# A minibinder against SoxY, change by change

Our target was SoxY, a carrier protein of thiosulfate oxidation in Pseudomonadota. The site lay along the edges of its beta strands and the neighboring loops.

Target sequence: MILASMVMQTRRNVLAGAAAMGTIALIPVQAAAAPELLAVETARLTGGAAVKDGRVQLTIPALAENGFSVFTTVEVDSPMTAADHVRRIHILSERNPIAHLLTWHIGPRSGIAKVSTNIRLAATQQITALVEMSDGSFWRDRKEVVVTVAACIDGR

Starting minibinder, 69 residues: MRVQVEFEDYEFLLEISDDIWLEDGYFRSTFTLKDGSELVVIFETDDNNLYAFFYIADDPEPYYYVYRR

Here is the predicted structure of the unmutated complex.
Amino acid sequence: MILASMVMQTRRNVLAGAAAMGTIALIPVQAAAAPELLAVETARLTGGAAVKDGRVQLTIPALAENGFSVFTTVEVDSPMTAADHVRRIHILSERNPIAHLLTWHIGPRSGIAKVSTNIRLAATQQITALVEMSDGSFWRDRKEVVVTVAACIDGR
Amino acid sequence: MRVQVEFEDYEFLLEISDDIWLEDGYFRSTFTLKDGSELVVIFETDDNNLYAFFYIADDPEPYYYVYRR
Repeated sequence: MILASMVMQTRRNVLAGAAAMGTIALIPVQAAAAPELLAVETARLTGGAAVKDGRVQLTIPALAENGFSVFTTVEVDSPMTAADHVRRIHILSERNPIAHLLTWHIGPRSGIAKVSTNIRLAATQQITALVEMSDGSFWRDRKEVVVTVAACIDGR
Repeated sequence: MRVQVEFEDYEFLLEISDDIWLEDGYFRSTFTLKDGSELVVIFETDDNNLYAFFYIADDPEPYYYVYRR
């Protein structure tokens, strides 16, 4: 009942729905680690527009001892008004099988421009927070994360 | 997966890849509201169900939904 559908609930002050509409998998993309996937996804998300450094603060541990759950915070310098707000915050990986991990779609009715989550890291890599602003500009921050592999848990 | 979240006059939309979500059957995100409080969104799945619940970090009575697959 729940997955990929919108469900009307009796509680009106919280409404959450999952929608997977109009998705056509035209070309399977082989999982390839490397900057090529990151570059392709960045170009797709920005339409080839320039990406600037600044306005974005990515907080992520420099050393992640558990690469399966890495706490990540993104904060953006924006007042979140109709005239000046964040439209999207993307988390992109360099070396995961899927480069585009997550997008928050937010705006003037989404509080302040600070979000967090836990992400999975397949290897030591650079993580990028890519942000689209209401004026169409793109901004980023990037951090290197050293990941201790799960094999250390099983390596007796 | 795409999830619309509405809480009071706030709205958010999440787009979550399989690399984050389906591997562990668990997803958690935090949004920061205008008063500085945090709205926590959690999704969990088992084979047949998606469970979702939402709460303000200091609120003793969280909001809860069950979404079935």

Every structure and binding outcome here was predicted by computer, and none was measured.

At the start, the binder's second strand ran along target T103 and H105, and its third along target K114 and S116, with both contacting target W104. Its first, fifth and sixth strands met the target's N-terminal stretch. Each design was made from the best so far, which I'll call the reference, and compared with it. All changes were in the binder.

## The second strand and its flanking loops

With R2M/D19S swapped in, we ended up with a weaker predicted binder. Binder D19 had made a hydrogen bond to target N96 and a salt bridge to R120, while resting against I98 and L101. The smaller, neutral serine kept only I98. That plausibly mattered, but position 2 also lost its backbone pairing with target A19.

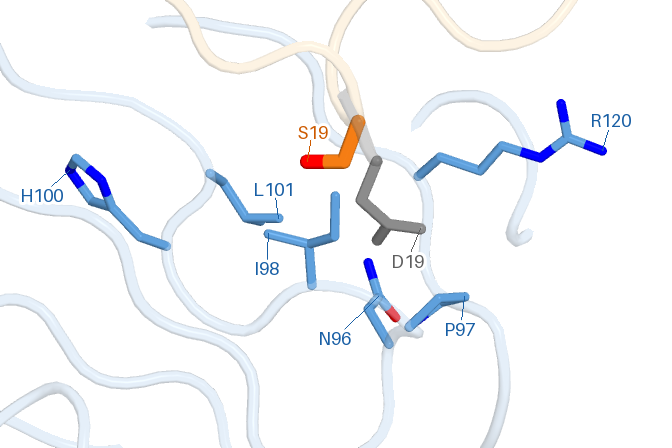
D19S near target N96, I98, L101 and R120, with the old side chain gray, the new one orange and target residues blue. Each close-up shows one of several predicted models, with close polar atoms joined by dashes; the text follows the consensus of the predictions, so the two can differ.

Given E11I/L14Y, the design was expected to fall far short of the reference in binding. Isoleucine preserved the backbone bonds of binder E11 but lost its salt bridge and packing with target R109. Binder Y14 still lay against target W104. The missing charge offered one explanation, and the added bulk of tyrosine another.

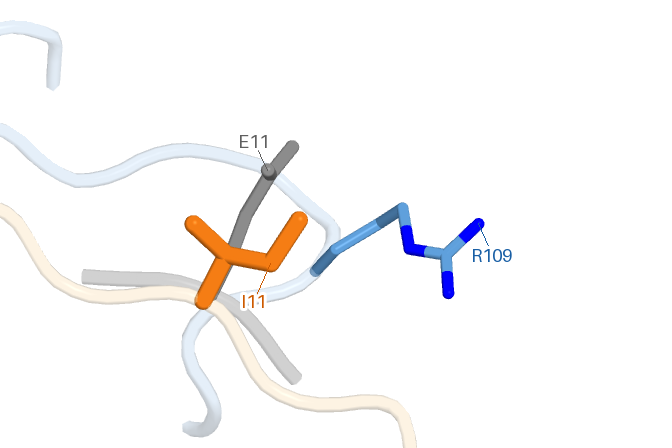
E11I beside target R109.

## The rim of the interface

At a quick look, K34Y/Y67F seemed neutral for predicted binding. Binder K34 had leaned on target G111, whereas tyrosine hydrogen-bonded to the backbones of M80, P108 and G111 and reached I112. Position 67, meanwhile, let go of target V7. The richer loop contacts brought no net gain, so the starting design remained the reference.

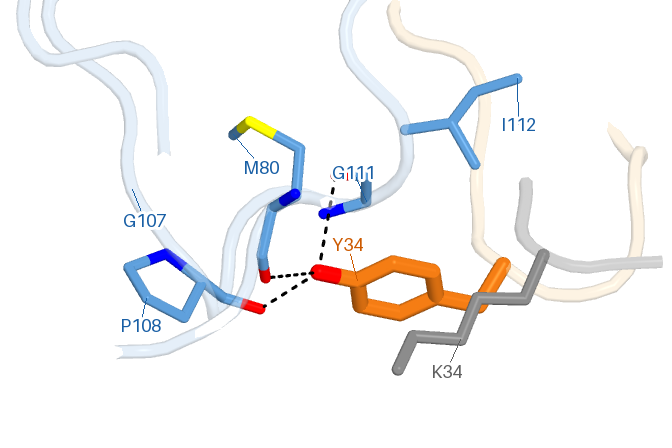
K34Y among target M80, P108, G111 and I112.

Once E6R/L50Q was introduced, the modelled interaction persisted at about the same strength. Binder position 6 lost its backbone pairing and packing with target L15, and position 50 had no lasting contact before or after. This suggested that the grip on target L15 was worth little.

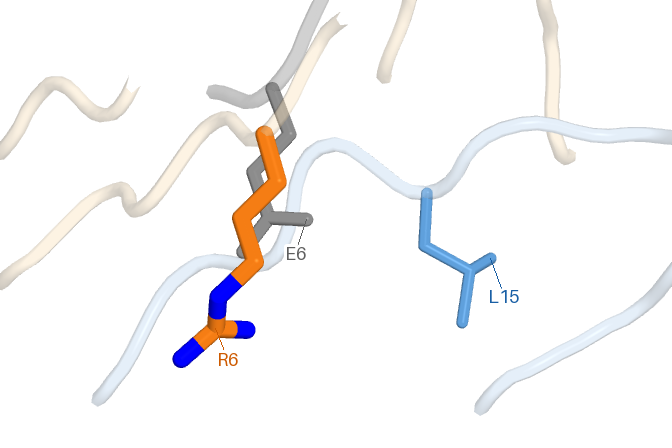
E6R with target L15.

The computed verdict on L50E/Y67R was essentially unchanged binding. Position 50 again found no stable partner, and arginine gave up the contact between binder Y67 and target V7. Both replacements of Y67 had now shed that contact without apparent cost.

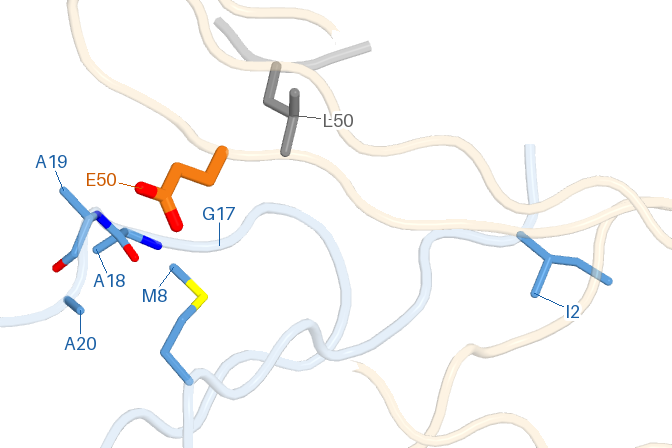
L50E with target I2, M8 and G17 through A20.

## The first hairpin and the loop beyond it

Swapping in Q4E/Y10V left a much weaker binder in the prediction. The ring of binder Y10 had covered target S110 and G111. Valine reached only S110, which binder F12 no longer contacted. A flat ring can lie closely over glycine, so its removal was a likely cause, although position 4 also lost its backbone bond to target G17.

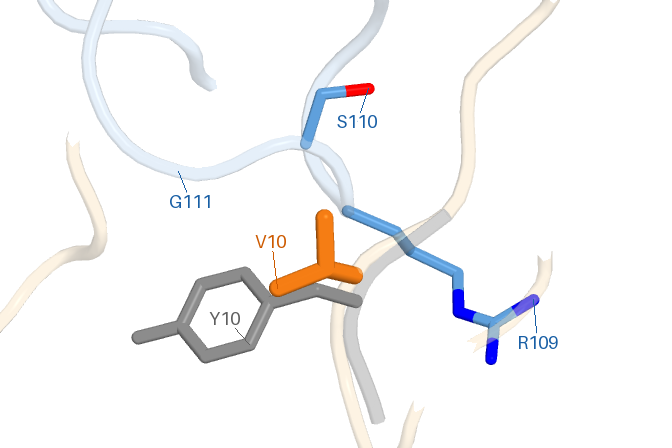
Y10V beside target R109, S110 and G111.

With E8L/D19I, the design was expected to trail the reference badly. Binder position 8 traded its backbone bond with target N13 for a glancing touch on R109. Isoleucine at 19 kept none of the aspartate's contacts, and as the binder moved, its S17 lost a hydrogen bond to target L101. New contacts, including binder W21 against target R120, evidently did not compensate.

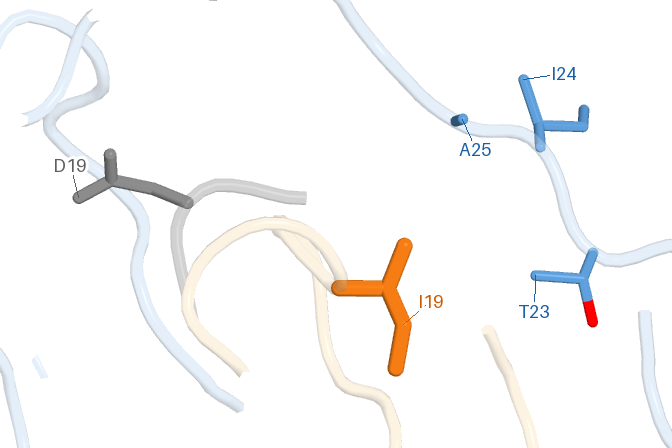
D19I with target T23, I24 and A25, the old binder superimposed on the new pose.

On a quick pass, R2Y/V5I seemed to leave predicted binding where it was. Binder Y2 only grazed target H105, without the former backbone bond to A19, and position 5 lost its faint contact with target L15 and A16. Since the A19 bond appeared dispensable, D19S became the likelier cause of the earlier R2M/D19S result.

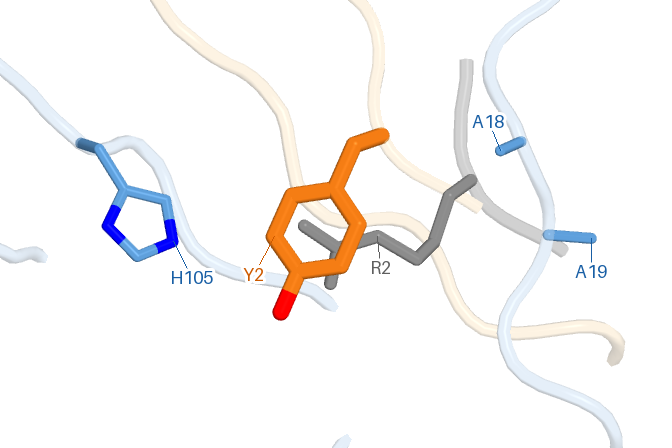
R2Y with target A18, A19 and H105.

## The strand edges

When E8L/E15R went in, the modelled interaction weakened sharply. Binder E15 had paired with the backbone of target T103 and hydrogen-bonded to H105. Arginine, longer and oppositely charged, did neither. But position 8 again lost target N13, and E8L had now appeared in two large drops, so I can't blame arginine alone.

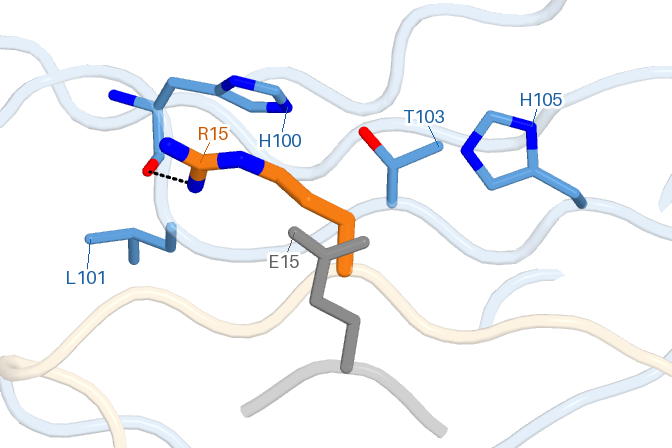
E15R with target H100, L101, T103 and H105.

For E15S/T30A, the verdict was greatly reduced predicted binding. The backbone bonds to target T103 and S116 survived, but serine, presumably too short, lost the hydrogen bond to target H105. That pointed to the glutamate side chain, though alanine, a poorer strand former than threonine, may also have loosened the binder's third strand.

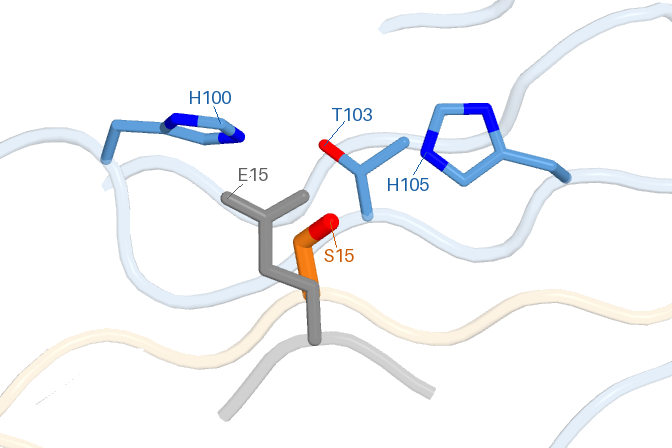
E15S near target H100, T103 and H105.

With V5W/T32V swapped in, we got a stronger predicted binder, which became the reference. Binder W5 had no persistent target contact. V32 stayed against target I112 and K114, despite losing threonine's hydrogen bonds to the K114 backbone. Elsewhere, binder D9, F31 and K34 gained contacts with target R109, I106 and P108, respectively. Valine may have suited the surrounding hydrocarbon, or tryptophan may have adjusted the fold; neither was tested alone.

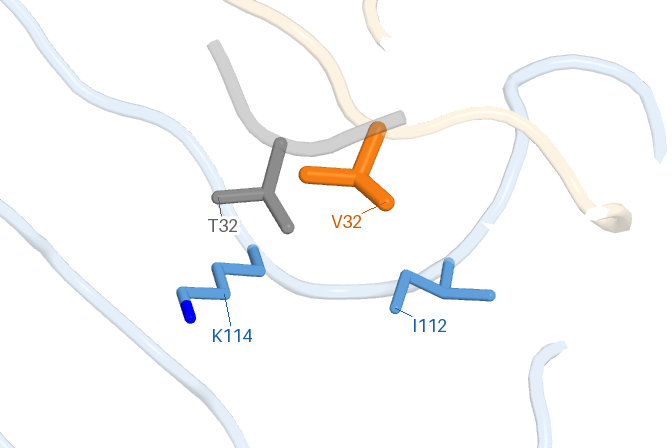
T32V beside target I112 and K114.

## The loop between the second and third strands

Given E8D/L22M, the design was expected to surpass that new reference in binding. Binder L22 had rested on target S69 and N118, and the longer, flexible methionine also reached R120, while binder E23 met target F68. Position 8, by then free of the target, merely brushed R109 as aspartate. Broader loop packing seemed the likelier reason, and both changes joined V5W/T32V in the reference.

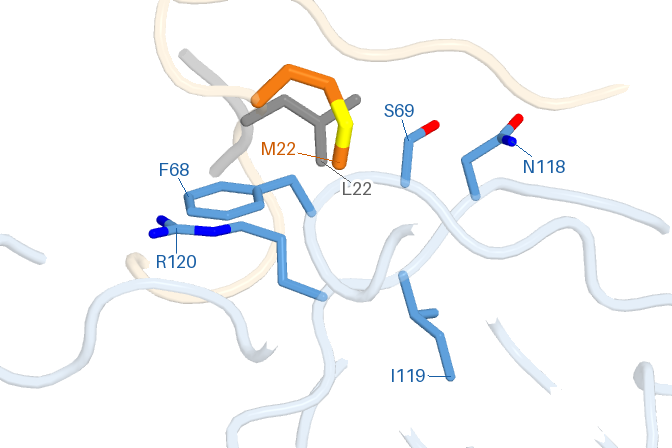
L22M among target F68, S69, N118, I119 and R120.

At first glance, I20M/T30S seemed to hurt predicted binding. Binder I20 had contacted target I119, and methionine added L101 and L102, but binder D19 slipped off target L101 and binder E23 off target F68. Serine kept the backbone bond to target S116. As with T30A, losing a beta-branched strand residue may have mattered, or methionine may have displaced its neighbors.

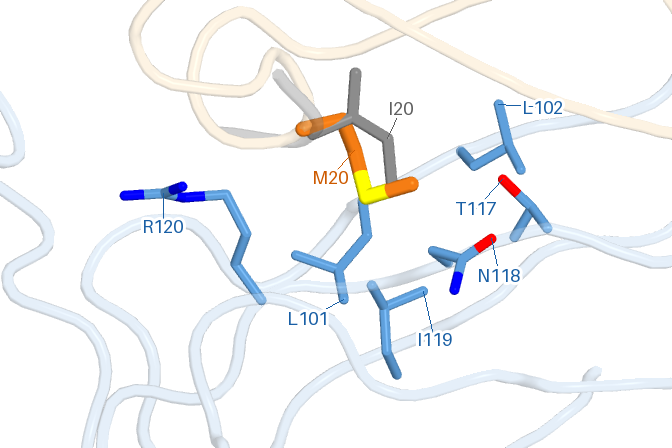
I20M near target L101, L102 and I119.

## Around target W104 and H105

Once D9G/L13I was introduced, the computed interaction weakened. Glycine lost the backbone hydrogen bond from binder D9 to target R109, perhaps by making the turn more flexible. Isoleucine kept leucine's backbone pairing and packing with target H105, so any cost of its shape was not evident there.

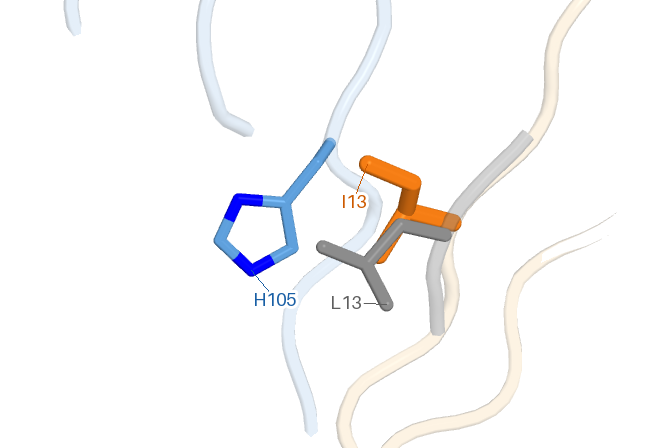
L13I beside target H105.

The predicted verdict on L13I/F31T was far weaker binding. Binder I13 again held target H105, but threonine kept only target V115, where F31 had spanned W104 and V115. Binder Y10, E11 and F12 also lost contacts along target R109 through G111. The missing aromatic ring was my main suspect, although L13I could have contributed.

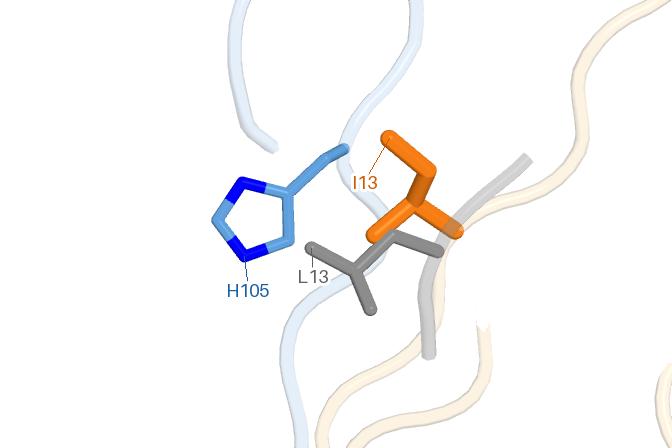
L13I and target H105, with the old binder overlaid on the new pose.

Swapping in L14N/S17D gave a much weaker binder in the model. Polar asparagine only skimmed target W104, where leucine had packed. Aspartate lost all of binder S17's contacts with target I98 and L101, plausibly because a carboxylate cannot donate a hydrogen bond to the backbone as serine's hydroxyl can. Binder D19, I20 and W21 lost contacts too.

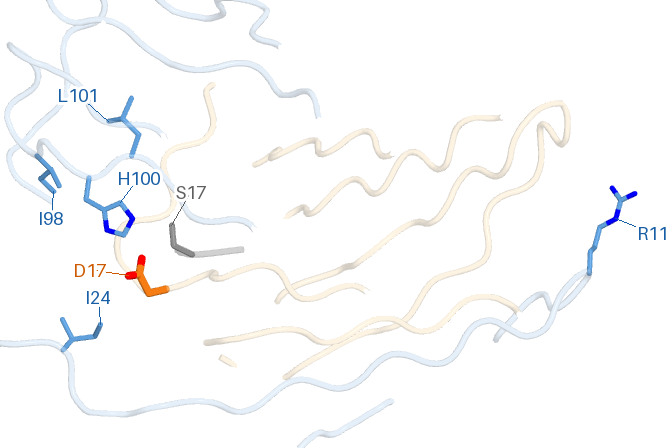
S17D with target I98, H100 and L101, along with R11 and I24.

Given F31T/Y64E, binding was expected to fall well below that of the reference. Threonine again lost target W104, and binder Y10 again left target G111. Position 64 had no regular target partner in either form. This repeat without L13I strengthened the case for F31, though Y64E might have disturbed the fold.

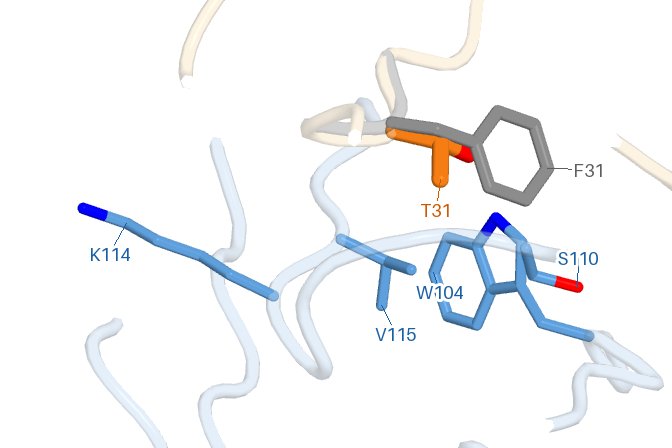
F31T near target W104, S110, K114 and V115, the old binder placed on the new pose.

## The fifth and sixth strands

On a quick reading, I56Q/Y63F seemed to hurt predicted binding severely. Neither position held the target in the reference or afterward. The binder shifted, and its V32 even regained a backbone bond to target K114, so the contacts did not explain the drop. A polar glutamine might have upset the binder's own packing.

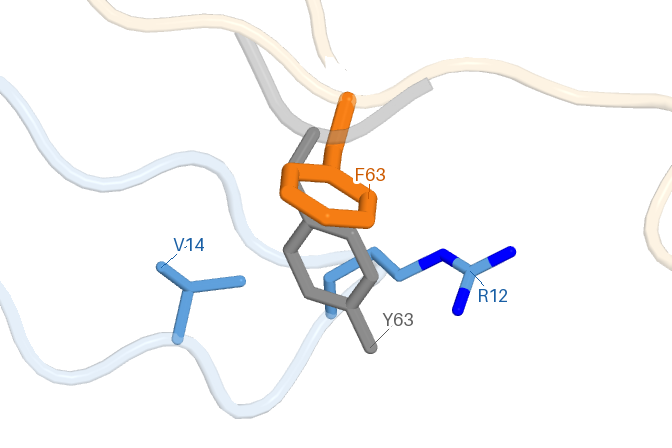
Y63F with target R12 and V14, the old binder superimposed on the new pose.

## The whole interface

The best design carried V5W/E8D/L22M/T32V. It was predicted to bind far better than the start, with a confidently modelled interface.

Final sequence: MRVQWEFDDYEFLLEISDDIWMEDGYFRSTFVLKDGSELVVIFETDDNNLYAFFYIADDPEPYYYVYRR

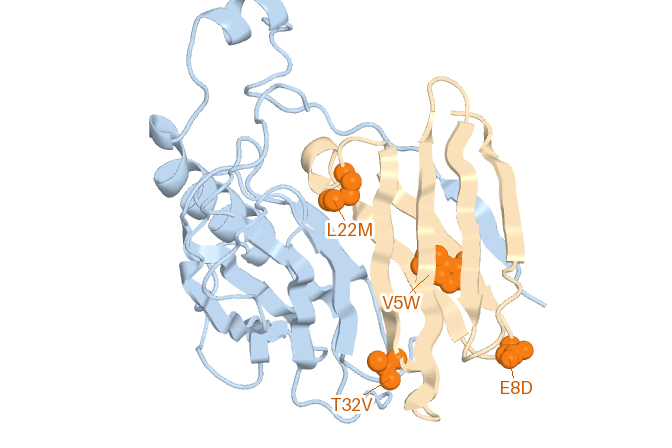
The final complex, with the target pale blue, the binder pale orange and side chains that differ from the start as orange spheres.

So what did SoxY want? The predictions favored a binder whose second and third strands paired with the target's backbone, and the early contacts with the N-terminal stretch did not persist. Because changes came in pairs, the preferences at single positions remained inferences.

On the binder, the favored nonpolar residues were leucine at 14 and an aromatic ring at 31 against target W104, a ring at 10 over target G111, and leucine at 13 beside target H105. The favored polar ones were glutamates at 11 and 15 for target R109 and H105, serine at 17 for the target's L101 backbone, and aspartate at 19 for target N96. Threonine seemed preferred at 30, while valine at 32 and methionine at 22 accompanied the gains.

Binder positions 2, 6, 34, 50 and 67 appeared tolerant. The predictions argued against shrinking the rings at 10 and 31, removing those polar partners, placing leucine at 8, or assuming that a residue away from the target could be changed freely.